Student: The target is the gas vesicle protein GvpL/GvpF from Halobacteriales: MKLHVAGTTYTGAVVDLRTRNVDGRTIAASIRGQQSVPVVSCPGPPSVYAYAGHVHPSMGLRTRTALAAAARSRGYETPQDNAITECHAQLAELECSPPELPDPIDPVPESTIDGLQEAVATHRGRLTARQAVGADDGAVQAALRDAATELSERETRQAAARETRELRRERARAYRDTLEEQRRLTDELANLRRSARATLVDRCADTFARAIEAVPGPVPDDPFDADPVTAALAVLRVAKTPAPVVLETDRFRTPAAASDCLDAPVVRC

The starting nanobody, numbered sequentially, is: EVQLVESGGGLVQTGDSLRLSCAASGSYFYDSYMAWFRQAPGKQRELVARVLGADNIKYADFAKVRFTISRDTAKQTVYLQMSSLRPEDTAVYYCAVLGEEATYWGQGTQVTVSS

Structure prediction before any mutation:
């Protein structure tokens, strides 16, 4: 590693910063690429560094999650990995935006259409009566044409309103079905990730138990009951650790002993 | 803030080669799946290739012979070398990181293969 802190450049596999009063959290964040200062030149850290890349006395640890990440750093696959990738592809294809809906068309009240139908029937009756006696029917023909035209216009608007309402309903239902599928795939992905984690933990359980015994600290009857610091050190010993680990613990006699135990570059803060 | 930036797309002729690049920033993704997807007009987005770590690679059947995914973990960059391009390879190509908590997508780069 190469580390630049407060105008001093440090190089090598072991850097001791205890006399410099630096914040180990800041260095760990820079190693993970979350900030640019202090400048650290090192290989990119595996995701296990999000859990155990900074070991300090007050830390917590989700031990099984961290151990699964350690297994991933070693290139372990699971039977679920193809299904996980397929779920991501399917989720990416879903359009979960609200649909574009056509503006609603106000329906014509049925009483309006009924009234126009009645008016047309009335005018037809009058026209028939005038024709039967040979009377002038010009005004009645005009009234019938006007009523029939308005009825046709209102019926056309009612049909358009019905079609628009049906289209709005269809698009809303399709959107709801898409949201349900998104939820189903999200739940399936969560289940697949839990199963993959369990598989990875099972594959590393014996190696982790040995790592618990090899790192400095209390050794519980069940390795998964180890305190967070002991568990983090054991997880790091299982993991591939090409980037520096930041240690704020007195568990090791020297930073060099920590580097040897963890097979990792070490920054001691 | 995680960002993915694709580059290297363009208009090419049948039989040509292209190399797509995707640079990740805002975090390191060493042991996450990085992948290339593509979406042709009127079709669903489909996986092209994925890589876990440095050397755990899988290809879609159509990509196995003509495409090569590779990854520079130091630069957090994934590449897609495409050779013997055909008109049916015309699509927007997307880079993705399949993280534990979220999937991150790039904006896409257009590849157009003319006869």
């Amino acid at each position: 590693m190469k580390l630049h802190v407060a105008g001093t450049t440090y190089t090598g596999a072991v850097v001791d910063l205890r006399t410099r009063n630096v914040d180990g959290r800041t260095i760990a964040a820079s190693i993970r690429g979350q900030q640019s200062v202090p400048v650290v030149s090192c290989p990119g850290p595996p995701s296990v560094y999000a859990y155990a890349g900074h070991v300090h006395p007050s830390m917590g640890l989700r031990t099984r999650t961290a151990l699964a990440a350690a297994a991933r750093s070693r290139g372990y696959e699971t039977p679920q990995d193809n299904a996980i990738t397929e779920c991501h592809a399917q989720l990416a294809e879903l359009e979960c935006s609200p649909p574009e809906l056509p503006d609603p068309i106000d329906p014509v009240p049925e009483s309006t259409i009924d009234g126009l139908q009645e008016a047309v029937a009335t005018h037809r009756g009058r026209l028939t009566a005038r024709q039967a006696v040979g009377a002038d029917d010009g005004a009645v023909q005009a009234a019938l044409r006007d009523a029939a035209t308005e009825l046709s216009e209102r019926e056309t608007r009612q049909a358009a309103a019905r079609e628009t309402r049906e289209l709005r309903r269809e698009r809303a239902r399709a959107y709801r079905d898409t949201l349900e599928e998104q939820r189903r795939l999200t739940d399936e992905l969560a289940n697949l990730r839990r199963s993959a984690r369990a598989t990875l933990v099972d594959r590393c359980a014996d190696t982790f138990a040995r790592a618990i015994e090899a790192v400095p600290g209390p050794v519980p009857d069940d390795p998964f009951d180890a305190d967070p610091v002991t568990a983090a050190l054991a997880v790091l010993r299982v993991a591939k650790t090409p980037a520096p680990v930041v240690l704020e613990t007195d568990r090791f006699r020297t930073p060099a002993a920590a580097s040897d135990c963890l097979d990792a570059p070490v920054v001691r803060c | 803030e995680v960002q993915l930036v694709e580059s290297g797309g363009g208009l090419v002729q049948t039989g040509d080669s292209l190399r797509l690049s995707c640079a990740a920033s805002g975090s390191y993704f060493y042991d996450s799946y990085m992948a290339w997807f593509r979406q042709a007009p009127g079709k669903q987005r489909e996986l092209v290739a994925r890589v876990l770590g440095a050397d755990n690679i899988k290809y879609a059947d159509f990509a196995k012979v003509r495409f090569t995914i590779s990854r520079d973990t130091a630069k957090q960059t994934v590449y897609l070398q495409m050779s013997s391009l055909r008109p049916e390879d015309t699509a927007v190509y997307y880079c993705a990181v399949l993280g534990e908590e979220a999937t991150y997508w790039g904006q896409g780069t257009q590849v157009t293969v003319s006869s």

Tutor: Every structure and effect on binding here is computed, not measured.

Student: Should F29Y+Y30S+R50K be avoided?

Tutor: No, predicted binding rises sharply, and this becomes the parent sequence. In CDR1, F29 had no steady contact, whereas Y29 rests against target R32, P45, P46 and S47. Binder position 30 trades packing on P46 for hydrogen bonds to the backbone of G44 and P45. In CDR2, K50 loses R50's hydrogen bond to target N82. CDR1 probably supplies the gain, though the edits aren't separated.

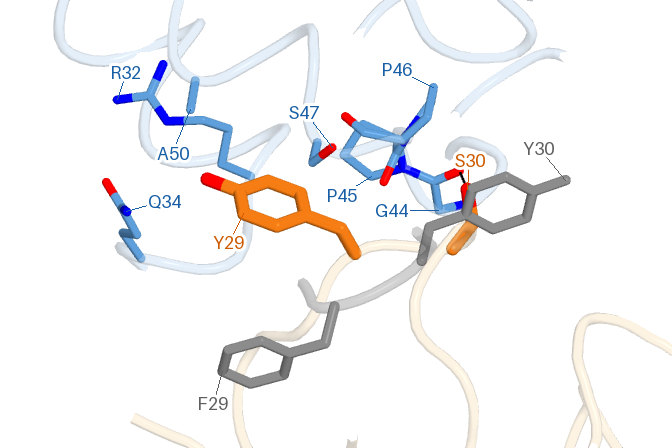
F29Y and Y30S beside target R32 and G44 to S47, with old side chains gray, new ones orange and target residues blue. These views use one predicted model apiece and draw its polar contacts as dashes; the text goes by what most predictions agree on, which may be fewer bonds.

Student: Does S30R+D31N retain, exceed or fall short of the parent's binding?

Tutor: It falls far short in the prediction. The parent's S30 and D31 hydrogen-bond to target G44, P45 and S47. The mutant can't be placed reliably, so its contacts offer no explanation.

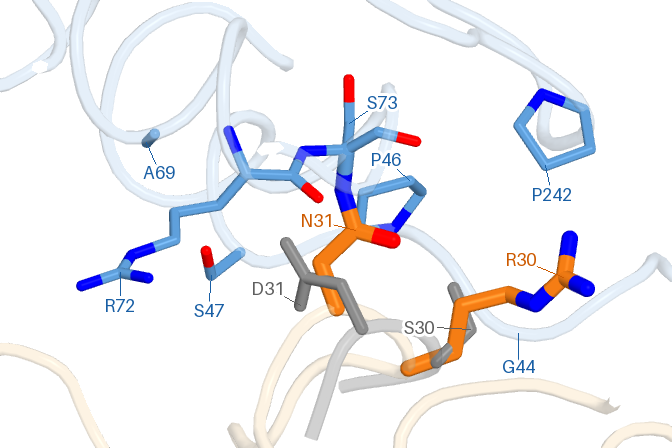
S30R and D31N near target G44, P46, S47 and R72.

Student: True or false: Y29I would cost some binding.

Tutor: True, as modelled. I29 keeps none of tyrosine's steady contacts, and binder S30 loses its backbone-to-backbone hydrogen bond with target P45. A branched side chain seems a poor substitute for a flat ring against prolines.

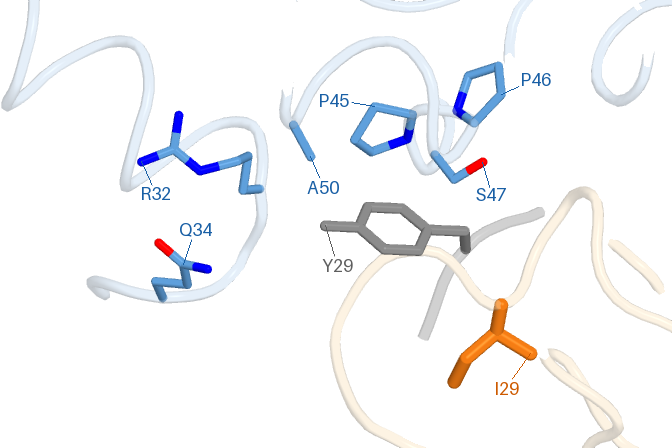
Y29I near target R32, P45, P46 and S47.

Student: Should T103S be avoided?

Tutor: No, it improves predicted binding and joins the parent sequence. This CDR3 residue touches target H88, on a helix, before and after. Elsewhere, binder S27 and K50 gain hydrogen bonds to target R32's backbone and T85, respectively. Dropping a methyl group may let the nanobody settle more closely.

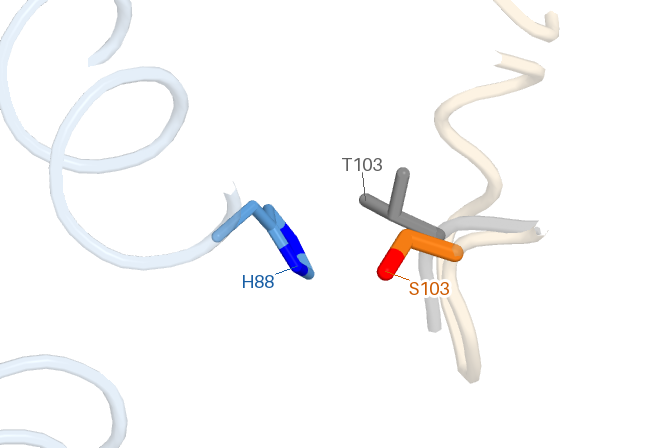
T103S beside target H88.

Student: How does S32D+K50R+K58Y compare with the parent?

Tutor: It falls short of the parent's computed binding. Binder position 32 has no steady contact either way. Y58 lies against target N82, giving up lysine's salt bridge to E77. R50 leaves target T85 to pair with E77 and hydrogen-bond to N82. With the salt bridge replaced, the contacts don't clearly explain the loss.

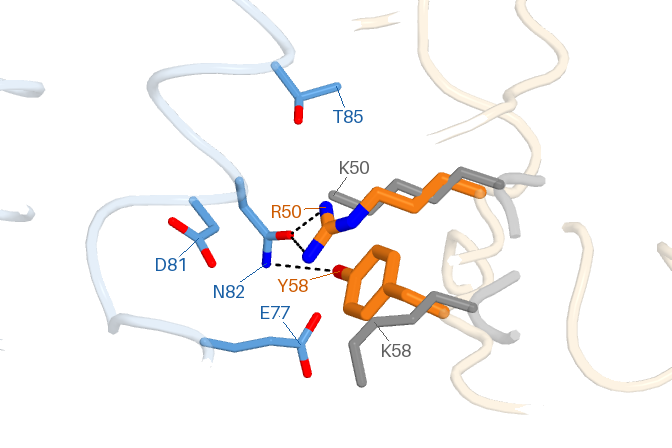
K50R and K58Y among target E77, D81, N82 and T85.

Student: True or false: A54G+A102S would weaken binding.

Tutor: False; predicted binding improves, and both edits enter the parent sequence. Position 54, in CDR2, makes no steady contact as either residue, while CDR3's position 102 goes from none to just grazing target H88. That is too little to explain the gain.

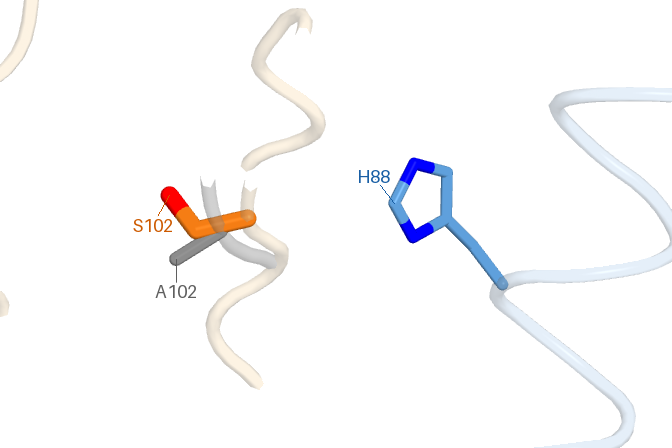
A102S near target H88.

Student: Should Y29F+S30G+Y33M be avoided?

Tutor: Yes, modelled binding drops. F29 keeps target P46 and S47 and adds A50, but leaves R32 and P45. G30 retains only the backbone-to-backbone bond with P45. M33 touches target T85 in place of Y33's hydrogen bond to E77. Each edit removes a hydroxyl, and any could matter.

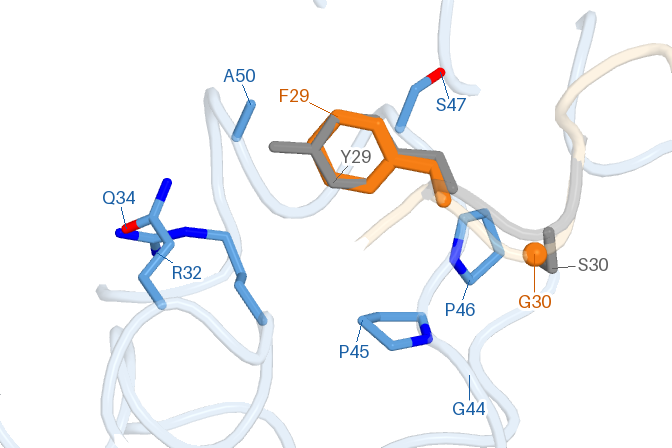
Y29F and S30G near target R32, G44 to S47 and A50.

Student: Does S30Y+E100N+S103Q match, beat or trail the parent?

Tutor: It is predicted to trail by a wide margin. Y30 packs against target prolines but loses the hydrogen bond to G44. CDR3's E100 had a salt bridge to target R72 and a backbone hydrogen bond to R193; neutral N100 just touches R72 and hydrogen-bonds to S47. Q103 still meets target H88. The lost charge is one plausible cause.

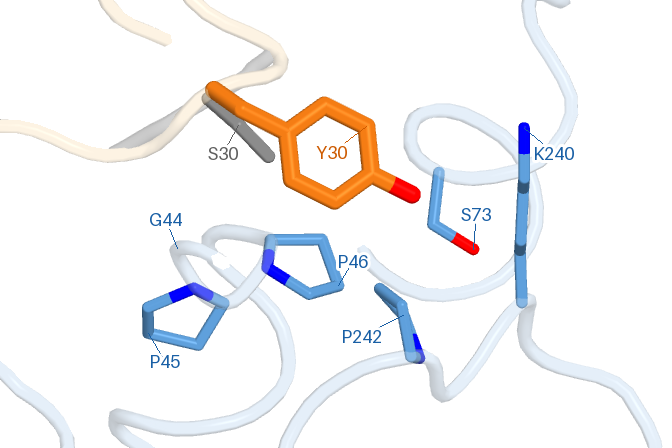
S30Y near target G44, P45, P46 and P242.

Student: True or false: S30I+G99Y would sacrifice some binding.

Tutor: True, the prediction is weaker. I30 lies along target G44 to P46, but has no hydroxyl to bond with their backbone. Y99 turns glycine's faint contact with target H88 into a hydrogen bond through its own backbone. The added packing apparently doesn't compensate for serine's lost bonds, or bulk at 99 carries its own cost.

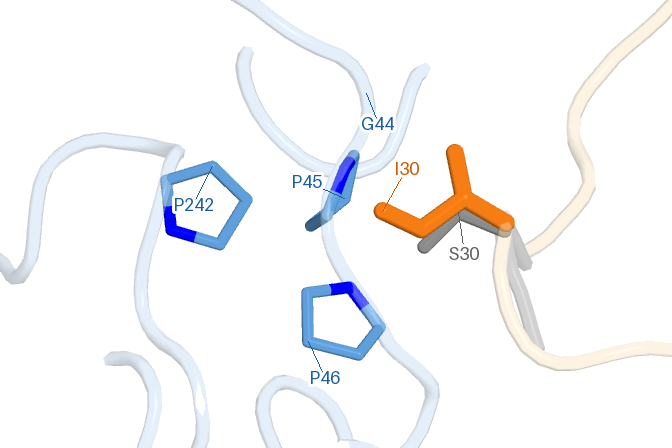
S30I beside target G44, P45, P46 and P242.

Student: Should D31T+E100I be avoided?

Tutor: Yes, computed binding falls steeply, and no dependable bound structure emerges. The edits remove two acidic side chains, D31 at target S47 and E100 at target R72. Both may anchor the nanobody, though their shares can't be separated.

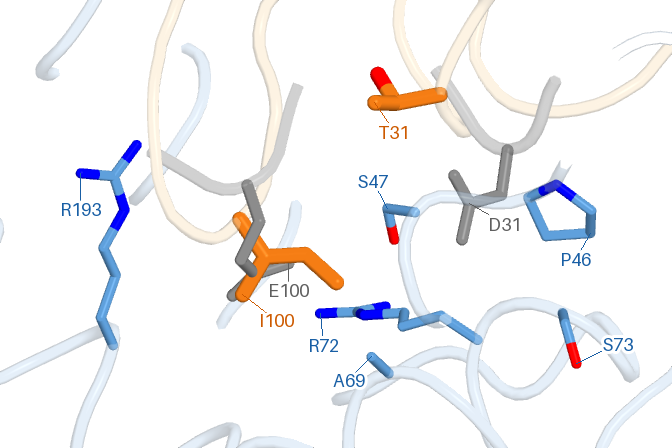
D31T and E100I near target S47, R72 and R193.

Student: Where does Y33G+K58Y stand against the parent?

Tutor: Below it in predicted binding. Y33's hydrogen bond and K58's salt bridge both went to target E77, and neither replacement makes steady contact. Binder L52 now touches E77, but a hydrocarbon side chain is probably poor company for a carboxylate.

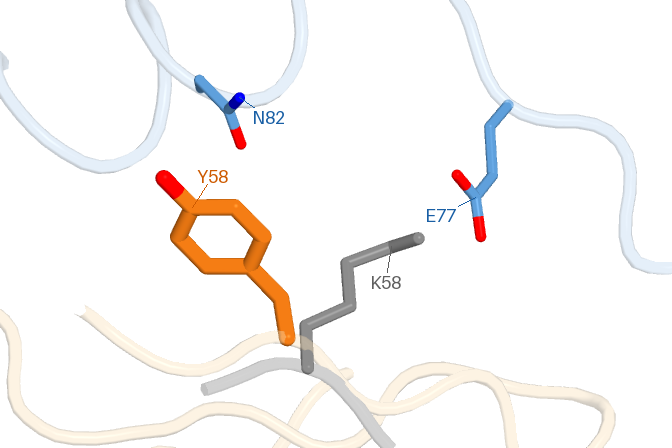
K58Y near target E77 and N82.

Student: True or false: Y33Q+L98N+G99N would reduce binding.

Tutor: True, and the modelled loss is large. Q33 loses the bond to target E77. In CDR3, N98 abandons leucine's packing against H88 to hydrogen-bond with target R193, which N99 only brushes and binder E100's backbone releases. This suggests H88 is better served by a hydrophobic neighbour.

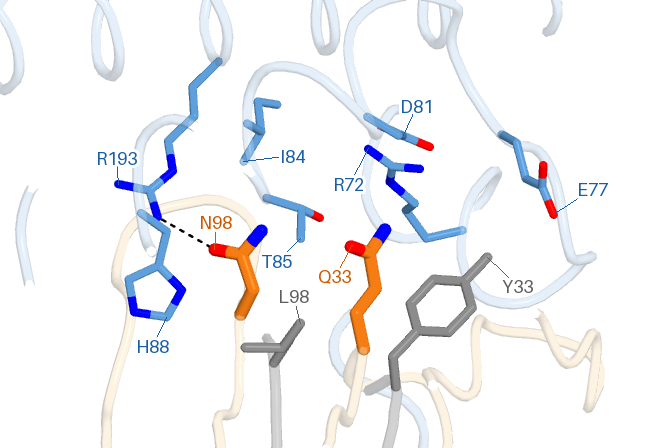
Y33Q and L98N near target E77, T85, H88 and R193.

Student: Should Y33L+S103H be avoided?

Tutor: Yes, expected binding is much weaker. L33 can't hydrogen-bond to target E77 and only skims T85. H103 still touches target H88, while binder K50 switches from T85 to N82. Crowding at 103 would fit the threonine and glutamine results, but the lost E77 bond may contribute too.

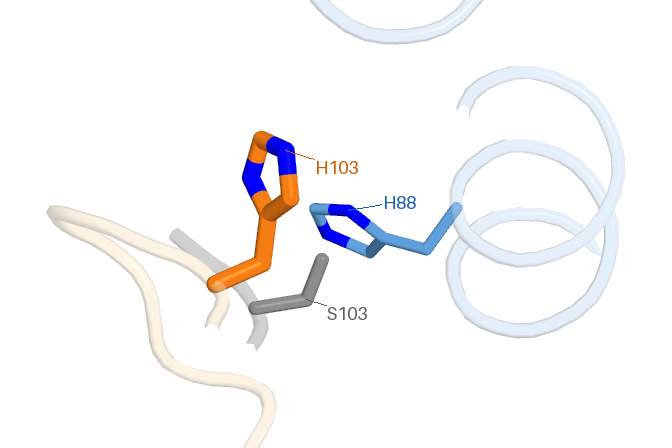
S103H beside target H88.

Student: Does Y29Q+G99L keep, raise or lower the parent's binding?

Tutor: It lowers it in the model. Q29 touches only target S47, leaving R32 and both prolines. L99 gains a backbone hydrogen bond to target H88, as Y99 did. Losing the ring at 29 is a likely cause, though neither edit is isolated.

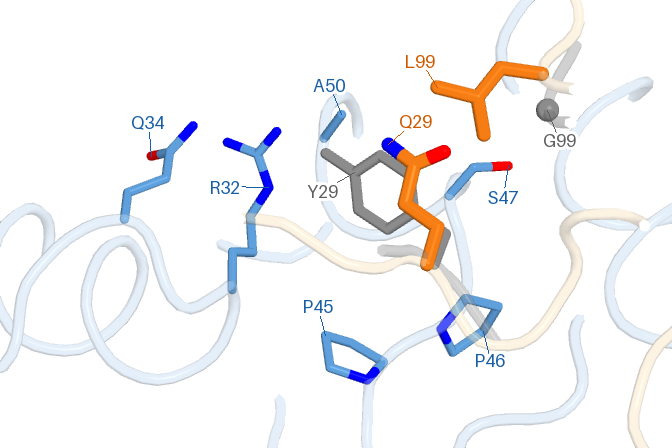
Y29Q near target R32, P45, P46 and S47, in the Y29Q+G99L mutant.

Student: True or false: Y29R would cost binding.

Tutor: True, a great deal by prediction. R29 also keeps only target S47, and binder S30 loses a hydrogen bond to P45's backbone. Besides removing the ring, the edit puts a positive charge near target R32, which may add repulsion.

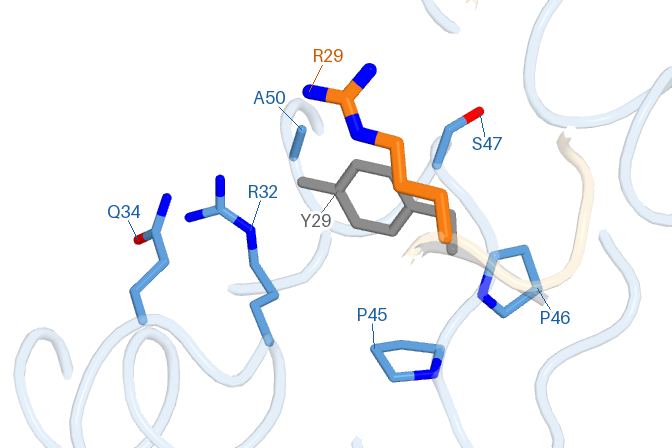
Y29R near target R32, P45, P46 and S47.

Student: Which design is best overall?

Tutor: The one carrying F29Y+Y30S+R50K+A54G+A102S+T103S, predicted to bind far better than the start: EVQLVESGGGLVQTGDSLRLSCAASGSYYSDSYMAWFRQAPGKQRELVAKVLGGDNIKYADFAKVRFTISRDTAKQTVYLQMSSLRPEDTAVYYCAVLGEESSYWGQGTQVTVSS

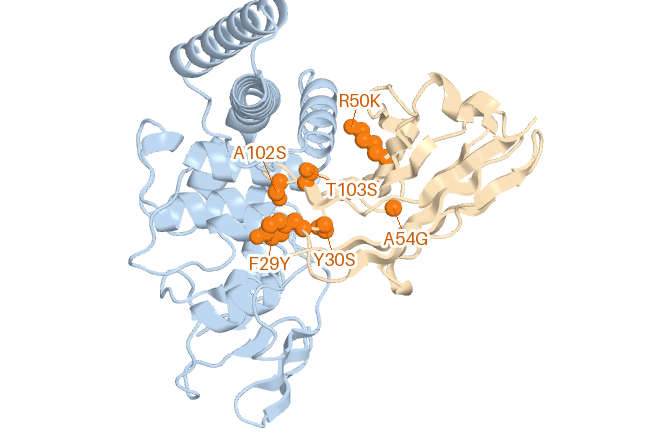
The final complex, with the target pale blue, the binder pale orange and side chains that differ from the start as orange spheres.

Student: What does this target want from a binder?

Tutor: In CDR1, the predictions favor tyrosine at 29 against target R32, P45 and P46, a small hydroxyl at 30 for the G44 and P45 backbone, and aspartate at 31 for S47. Target E77 suits a hydrogen-bond donor and a positive charge, supplied by binder Y33 and K58, while binder K50 reaches T85.

In CDR3, they favor acidic E100 opposite target R72, with hydrophobic L98 and small S103 against H88. Framework F37, Q39, R45 and W105, never varied, cover the target helix from T85 to E93.

They disfavor replacing the ring at 29, especially with arginine, adding bulk at 30, 99 or 103, neutralizing 31 or 100, and removing E77's polar partners. Only the preferences at 29 and 103 have support from single edits; the rest are inferred from combinations.